# A nanobody against an RHS repeat protein from Neoroseomonas

The surface covered by the nanobody in this study was a patch of strands and loops on an RHS repeat protein from Neoroseomonas. The strands presented tyrosines, an arginine and an asparagine, while the loops mixed small residues with charged and aromatic ones.

Target sequence: MRPTMILPLLLLFAASPALAQRQNIYDAQGRYQGYTERNGDRTTRYDAAGRRTGYSERQAGGTVRHYDAQGRIAGSSERGVAGTTRHYDAQGRITGSTERVLPGTTRQYDSSGRITGTTERGPGGSRSYDGTGKFTGSTAR

Starting nanobody: QVQLVESGGALVQPGGSLRLSCAASGFTISGSSVRWYRQAPGKEREWVAGMNYSGSLISYEDSVKGRFTISRDDARNTVYLQMNSLKPEDTAVYYCNVIGRREYWGQGTQVTVSS

Residues are numbered sequentially along each chain, not by an antibody scheme. All structures and outcomes were computed, and none was measured in a laboratory. Each variant was built on and compared with the best design so far, called the reference. The first reference, the starting nanobody, had no reliable modelled pose.

## S59G

The predicted effect of S59G on binding was positive. A defined complex emerged, with the binder's Gly59, in CDR2, grazing target Ala49. So light a contact hardly explained the gain, but removing the side chain may have made room for the target loop. The variant became the reference.

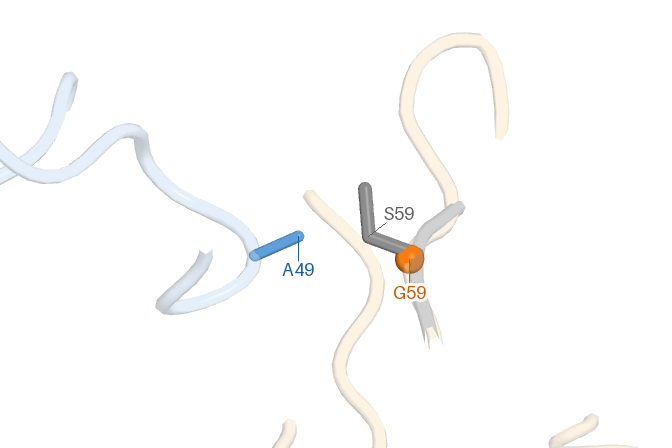
S59G near target Ala49, with the old binder laid onto the new pose, the old side chain gray, the new one orange and target residues blue. In every panel, a dashed line is a polar contact in that particular model; a bond that most other predictions lack is treated as absent in the text.

## L57Y

The L57Y variant was predicted to associate far less readily than the reference. The binder's Leu57, in CDR2, had rested against target Asp47, Ala48 and Ala49, whereas tyrosine left no credible pose. Its longer, rigid ring probably fitted this loop poorly, and leucine stayed.

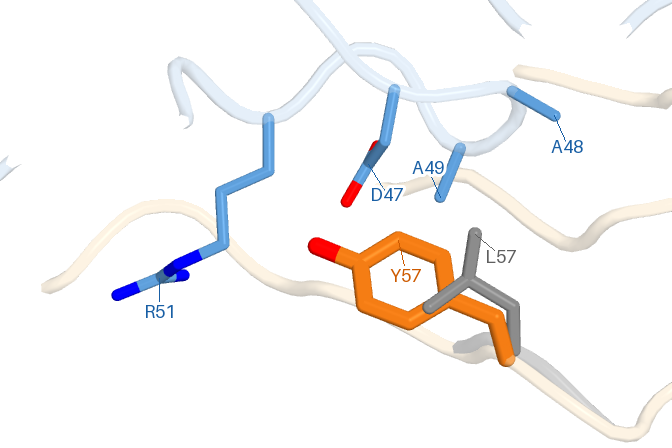
L57Y laid onto the earlier pose, with target Asp47, Ala48, Ala49 and Arg51.

## S30R+R35K+G100H

S30R+R35K+G100H gave a computed gain in affinity. In the binder's CDR3, Gly100 had only brushed target Tyr26 and Tyr32; His100 hydrogen-bonded to Tyr26 through its own backbone and also to the backbone of target Gly30. In CDR1, Lys35 kept the arginine's packing on target Ala49, added packing on Gly50 and hydrogen-bonded to Tyr32, though it still lay near the like-charged Arg22.

Binder position 30 made no lasting contact before or after, while the unchanged binder Tyr53 gained a hydrogen bond to target Arg31. The added polar bonds plausibly helped, but no single change could be credited. All three were carried forward.

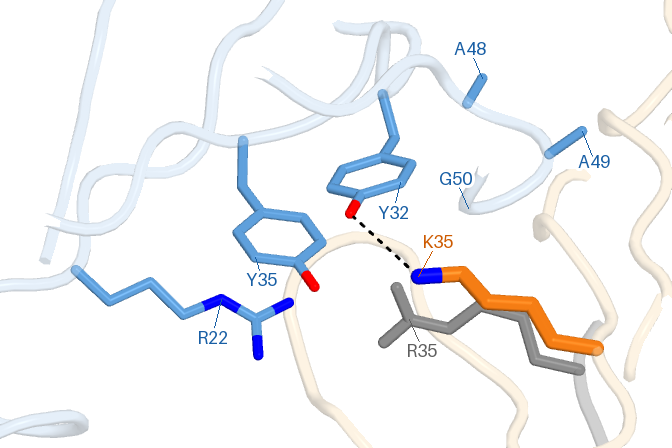
R35K with target Arg22, Tyr32, Tyr35, Ala48, Ala49 and Gly50.

## I99K

With I99K, predicted binding improved on the reference. Both side chains at this CDR3 position lay against target Tyr32, as lysine's long hydrocarbon stem allows. Elsewhere, binder Lys65 no longer sat close to target Arg51. Relief of that repulsion may have contributed, since the local contacts did not explain the gain. This variant became the reference.

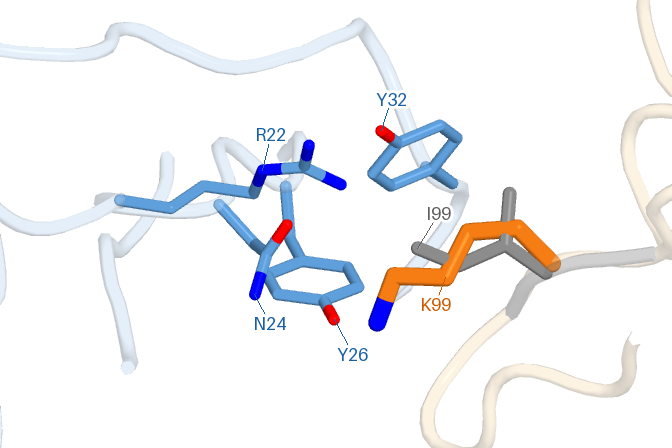
I99K with target Arg22, Asn24, Tyr26 and Tyr32.

## G50K

G50K had a strongly negative effect on modelled binding. The binder's Gly50, in CDR2, had lightly touched target Ala49, and with lysine the complex lost its defined pose. There was probably no room for a long side chain, so glycine stayed.

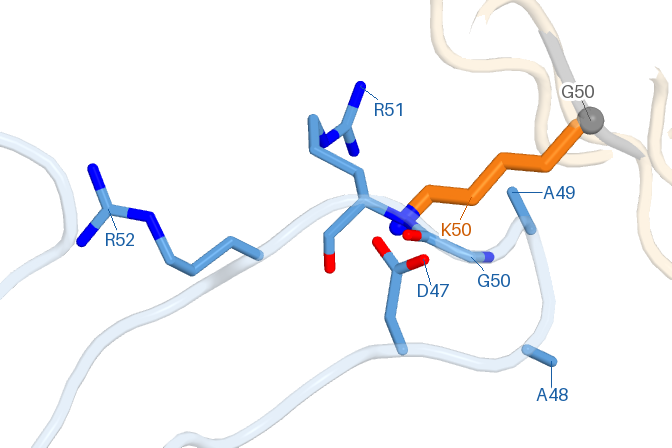
G50K laid onto the earlier pose, with target residues Asp47 through Arg52.

## G50L

The G50L variant was expected to bind far less readily than the reference and was dropped. Replacing the same binder glycine beside target Ala49 again left no reliable pose. Because leucine is uncharged, the two results together pointed to bulk, rather than charge, as the likely problem.

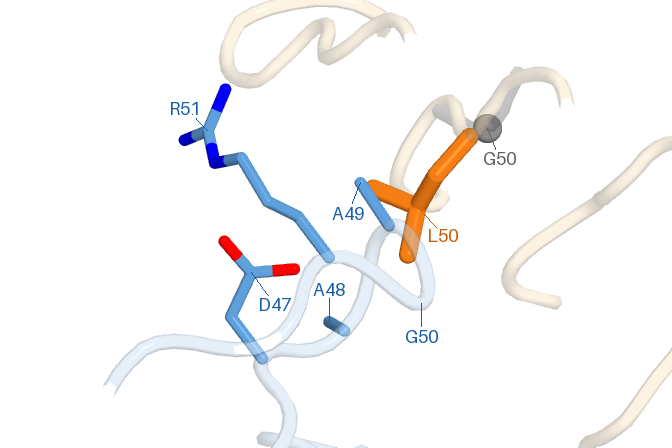
G50L laid onto the earlier pose, with target residues Asp47 through Arg51.

## Y53Q+H100T+R101V

Y53Q+H100T+R101V brought a large predicted loss in affinity and was set aside. In the reference, binder Tyr53 in CDR2 had packed against and hydrogen-bonded to target Arg31, His100 had bonded to Tyr26 and Gly30, and Arg101 in CDR3 had leaned on Tyr26. No dependable pose remained. The smaller replacements may have sacrificed broad contact between rings and arginines, though their separate effects were unknown.

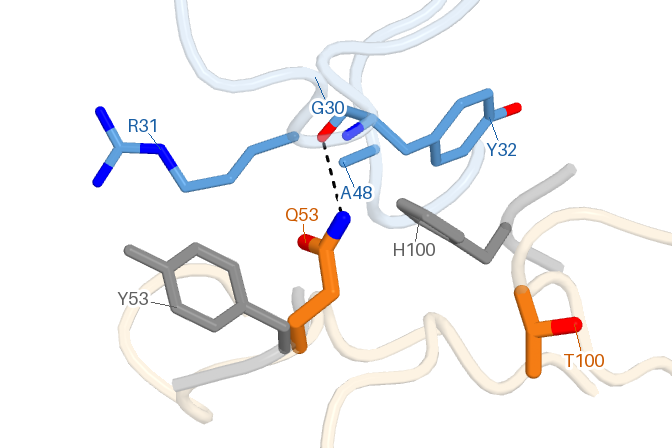
Y53Q and H100T with target Gly30, Arg31, Tyr32 and Ala48.

## I58T+K99A+H100R

For I58T+K99A+H100R, computed binding fell far below the reference, which was retained. The backbone of binder Ile58, in CDR2, had hydrogen-bonded to target Arg51, while Lys99 and His100 had engaged Tyr32, Tyr26 and Gly30. The variant had no settled pose. Alanine may have been too short to cover Tyr32, or arginine ill-suited to histidine's place, but neither was tested alone.

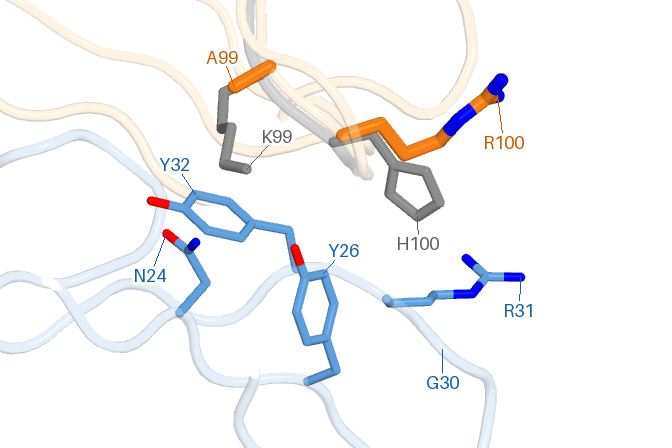
H100R and K99A laid onto the earlier pose, with target Asn24, Tyr26, Gly30, Arg31 and Tyr32.

## S33F+Y53W+L57W

The predicted effect of S33F+Y53W+L57W was sharply negative, and it was not kept. The binder's Ser33, in CDR1, had sat against target Tyr32 and hydrogen-bonded to the backbone of Ala48. Binder Tyr53 had engaged target Arg31, and Leu57 the loop from Asp47 to Ala49. Three larger aromatics left no credible pose, perhaps through crowding; phenylalanine also lacked serine's hydroxyl.

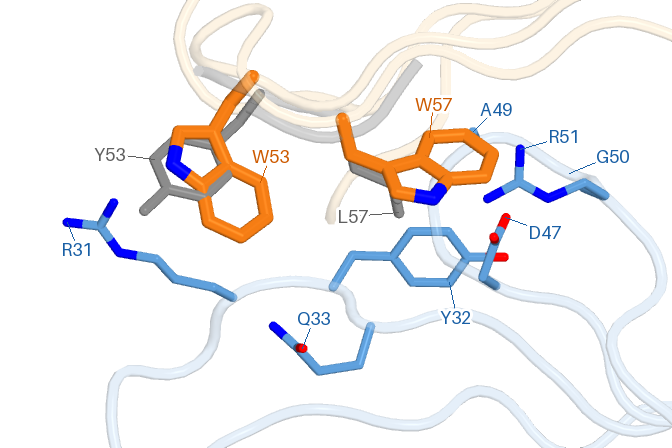
L57W and Y53W laid onto the earlier pose, with target residues including Arg31, Tyr32, Asp47 and Ala49.

## K35W+M51V+L57R

The K35W+M51V+L57R variant was modelled as associating much less readily and was discarded. All three binder positions had faced one target loop: Lys35 against Ala49 and Gly50, Met51 of CDR2 brushing Ala48 and Ala49, and Leu57 against Asp47 to Ala49. The defined pose disappeared. Tryptophan or arginine may have overfilled this close fit, although the changes could not be separated.

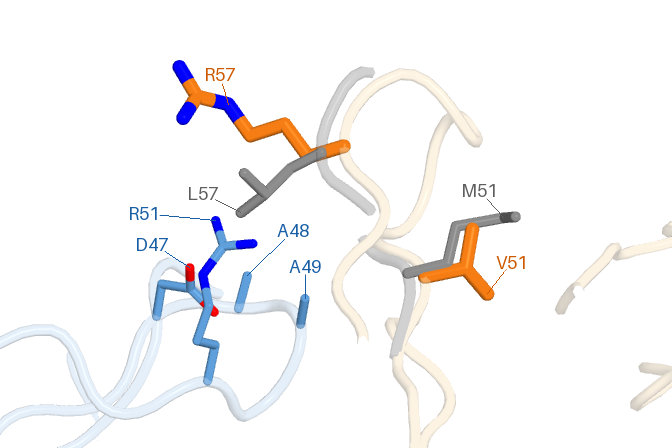
L57R and M51V laid onto the earlier pose, with target Asp47, Ala48, Ala49 and Arg51.

## G59L

G59L caused a steep loss in computed affinity. The binder's Gly59 had just reached target Ala49 and Arg51, and leucine, like the original serine, gave no reliable pose. This position seemed to need the space or backbone freedom that glycine provides, and glycine was kept.

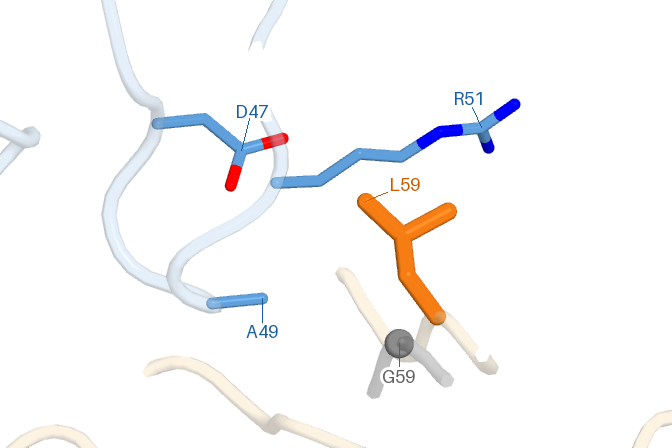
G59L with target Asp47, Ala49 and Arg51.

## I58V

With I58V, predicted binding was about the same as for the reference. The backbone hydrogen bond from binder Ile58 to target Arg51 gave way to no persistent contact, suggesting that this bond was dispensable. With no clear gain, isoleucine stayed.

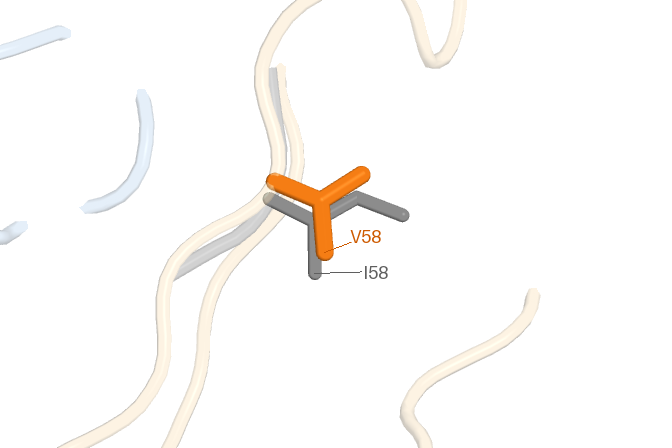
I58V, with no target residue close enough to be drawn.

## S33G

The effect of S33G on modelled binding was strongly negative. Binder Ser33 had linked target Tyr32 and the Ala48 backbone, and glycine left no stable pose. Losing the small hydroxyl side chain probably removed a bridge between the two target loops, so serine was retained.

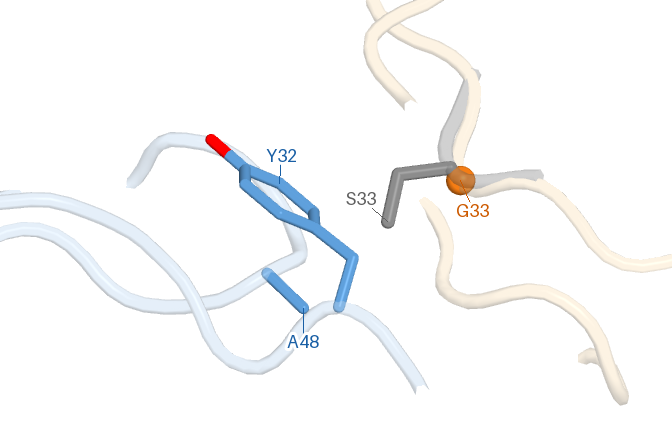
S33G laid onto the earlier pose, with target Tyr32 and Ala48.

## G50R+I58T+E103R

The G50R+I58T+E103R variant was predicted to bind far less readily and was not adopted. Binder Gly50 had grazed target Ala49, Ile58 had bonded to Arg51, and Glu103 in CDR3 had formed a salt bridge with Arg22. No convincing pose survived. Reversing that charge could have introduced repulsion, but the earlier single changes suggested that bulk at binder position 50 might alone suffice.

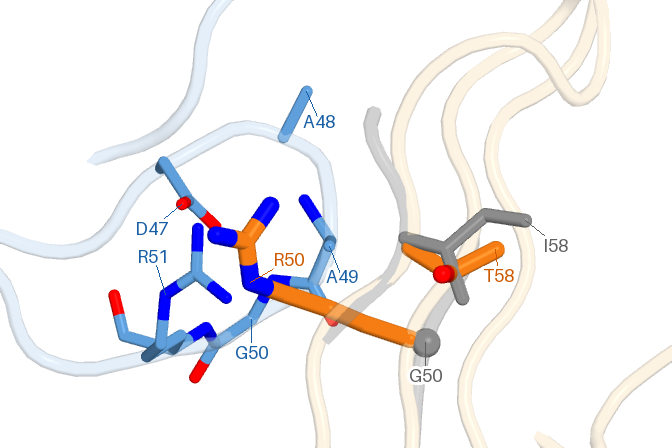
I58T and G50R laid onto the earlier pose, with target residues Asp47 through Arg51.

## K99G+H100I+R101V

K99G+H100I+R101V produced a large loss in expected affinity and was rejected. These consecutive CDR3 residues had covered target Tyr32 and Tyr26 and bonded to the Gly30 backbone. Their replacements yielded no defined pose, possibly because they offered less reach and no polar side chains. Individual contributions remained unresolved.

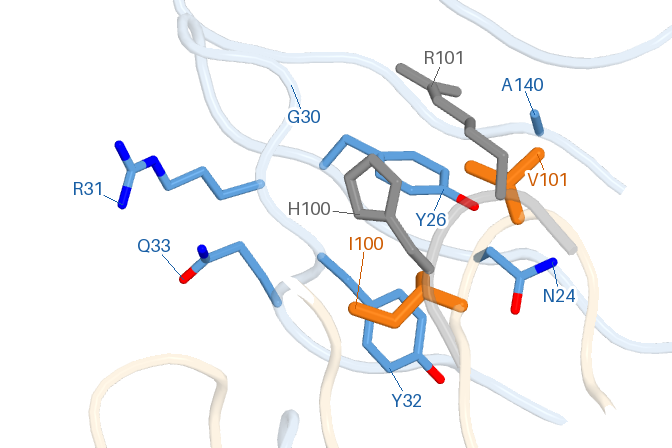
H100I and R101V laid onto the earlier pose, with target residues including Tyr26, Gly30, Arg31 and Tyr32.

## G50L+N52M+L57Y

For G50L+N52M+L57Y, predicted binding was much weaker, and the reference stood. In CDR2, binder Gly50 and Asn52 had skimmed target Ala49 and Ala48, respectively, with Leu57 against the same loop. The variant lacked a reliable pose. G50L and L57Y had each done this alone, so the result showed only that N52M did not rescue them.

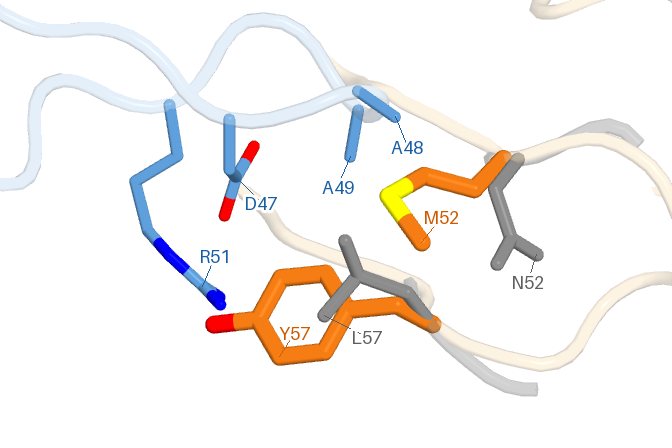
L57Y and N52M laid onto the earlier pose, with target Asp47, Ala48, Ala49 and Arg51.

## The final design

The best design carried S30R+R35K+S59G+I99K+G100H. Its predicted binding was far better than that of the start, although its modelled interface was only moderately certain.

Final nanobody: QVQLVESGGALVQPGGSLRLSCAASGFTIRGSSVKWYRQAPGKEREWVAGMNYSGSLIGYEDSVKGRFTISRDDARNTVYLQMNSLKPEDTAVYYCNVKHRREYWGQGTQVTVSS

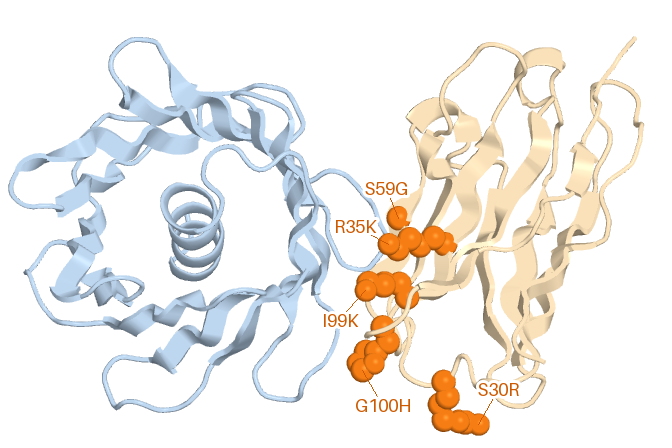
The whole final complex, with the target pale blue, the binder pale orange and side chains that differ from the start as orange spheres.

## What the target asked of a binder

The predictions favored a close fit around the target loop from Asp47 to Arg51. Single changes supported glycine at binder positions 50 and 59, a moderately sized aliphatic leucine at 57, and a small hydrogen-bonding serine at 33. Binder Lys35 and framework Trp47 also packed on this loop, the latter bonding to the Ala49 backbone, while position 58 accepted isoleucine or valine.

Across the neighboring surface, the favored design placed long side chains on the target's tyrosines, Lys99 on Tyr32 and Arg101 on Tyr26. It also set a polar ring, His100, by target Gly30, an aromatic Tyr53 against Arg31, and an acidic Glu103 opposite Arg22. Apart from Lys99, these choices rested on contacts and combined changes, making them less certain.

Above all, the predictions favored avoiding added bulk at binder positions 50, 57 and 59 and keeping the hydroxyl at 33. More tentatively, they argued against trimming the CDR3 side chains or bringing further positive charge close to the target's arginines.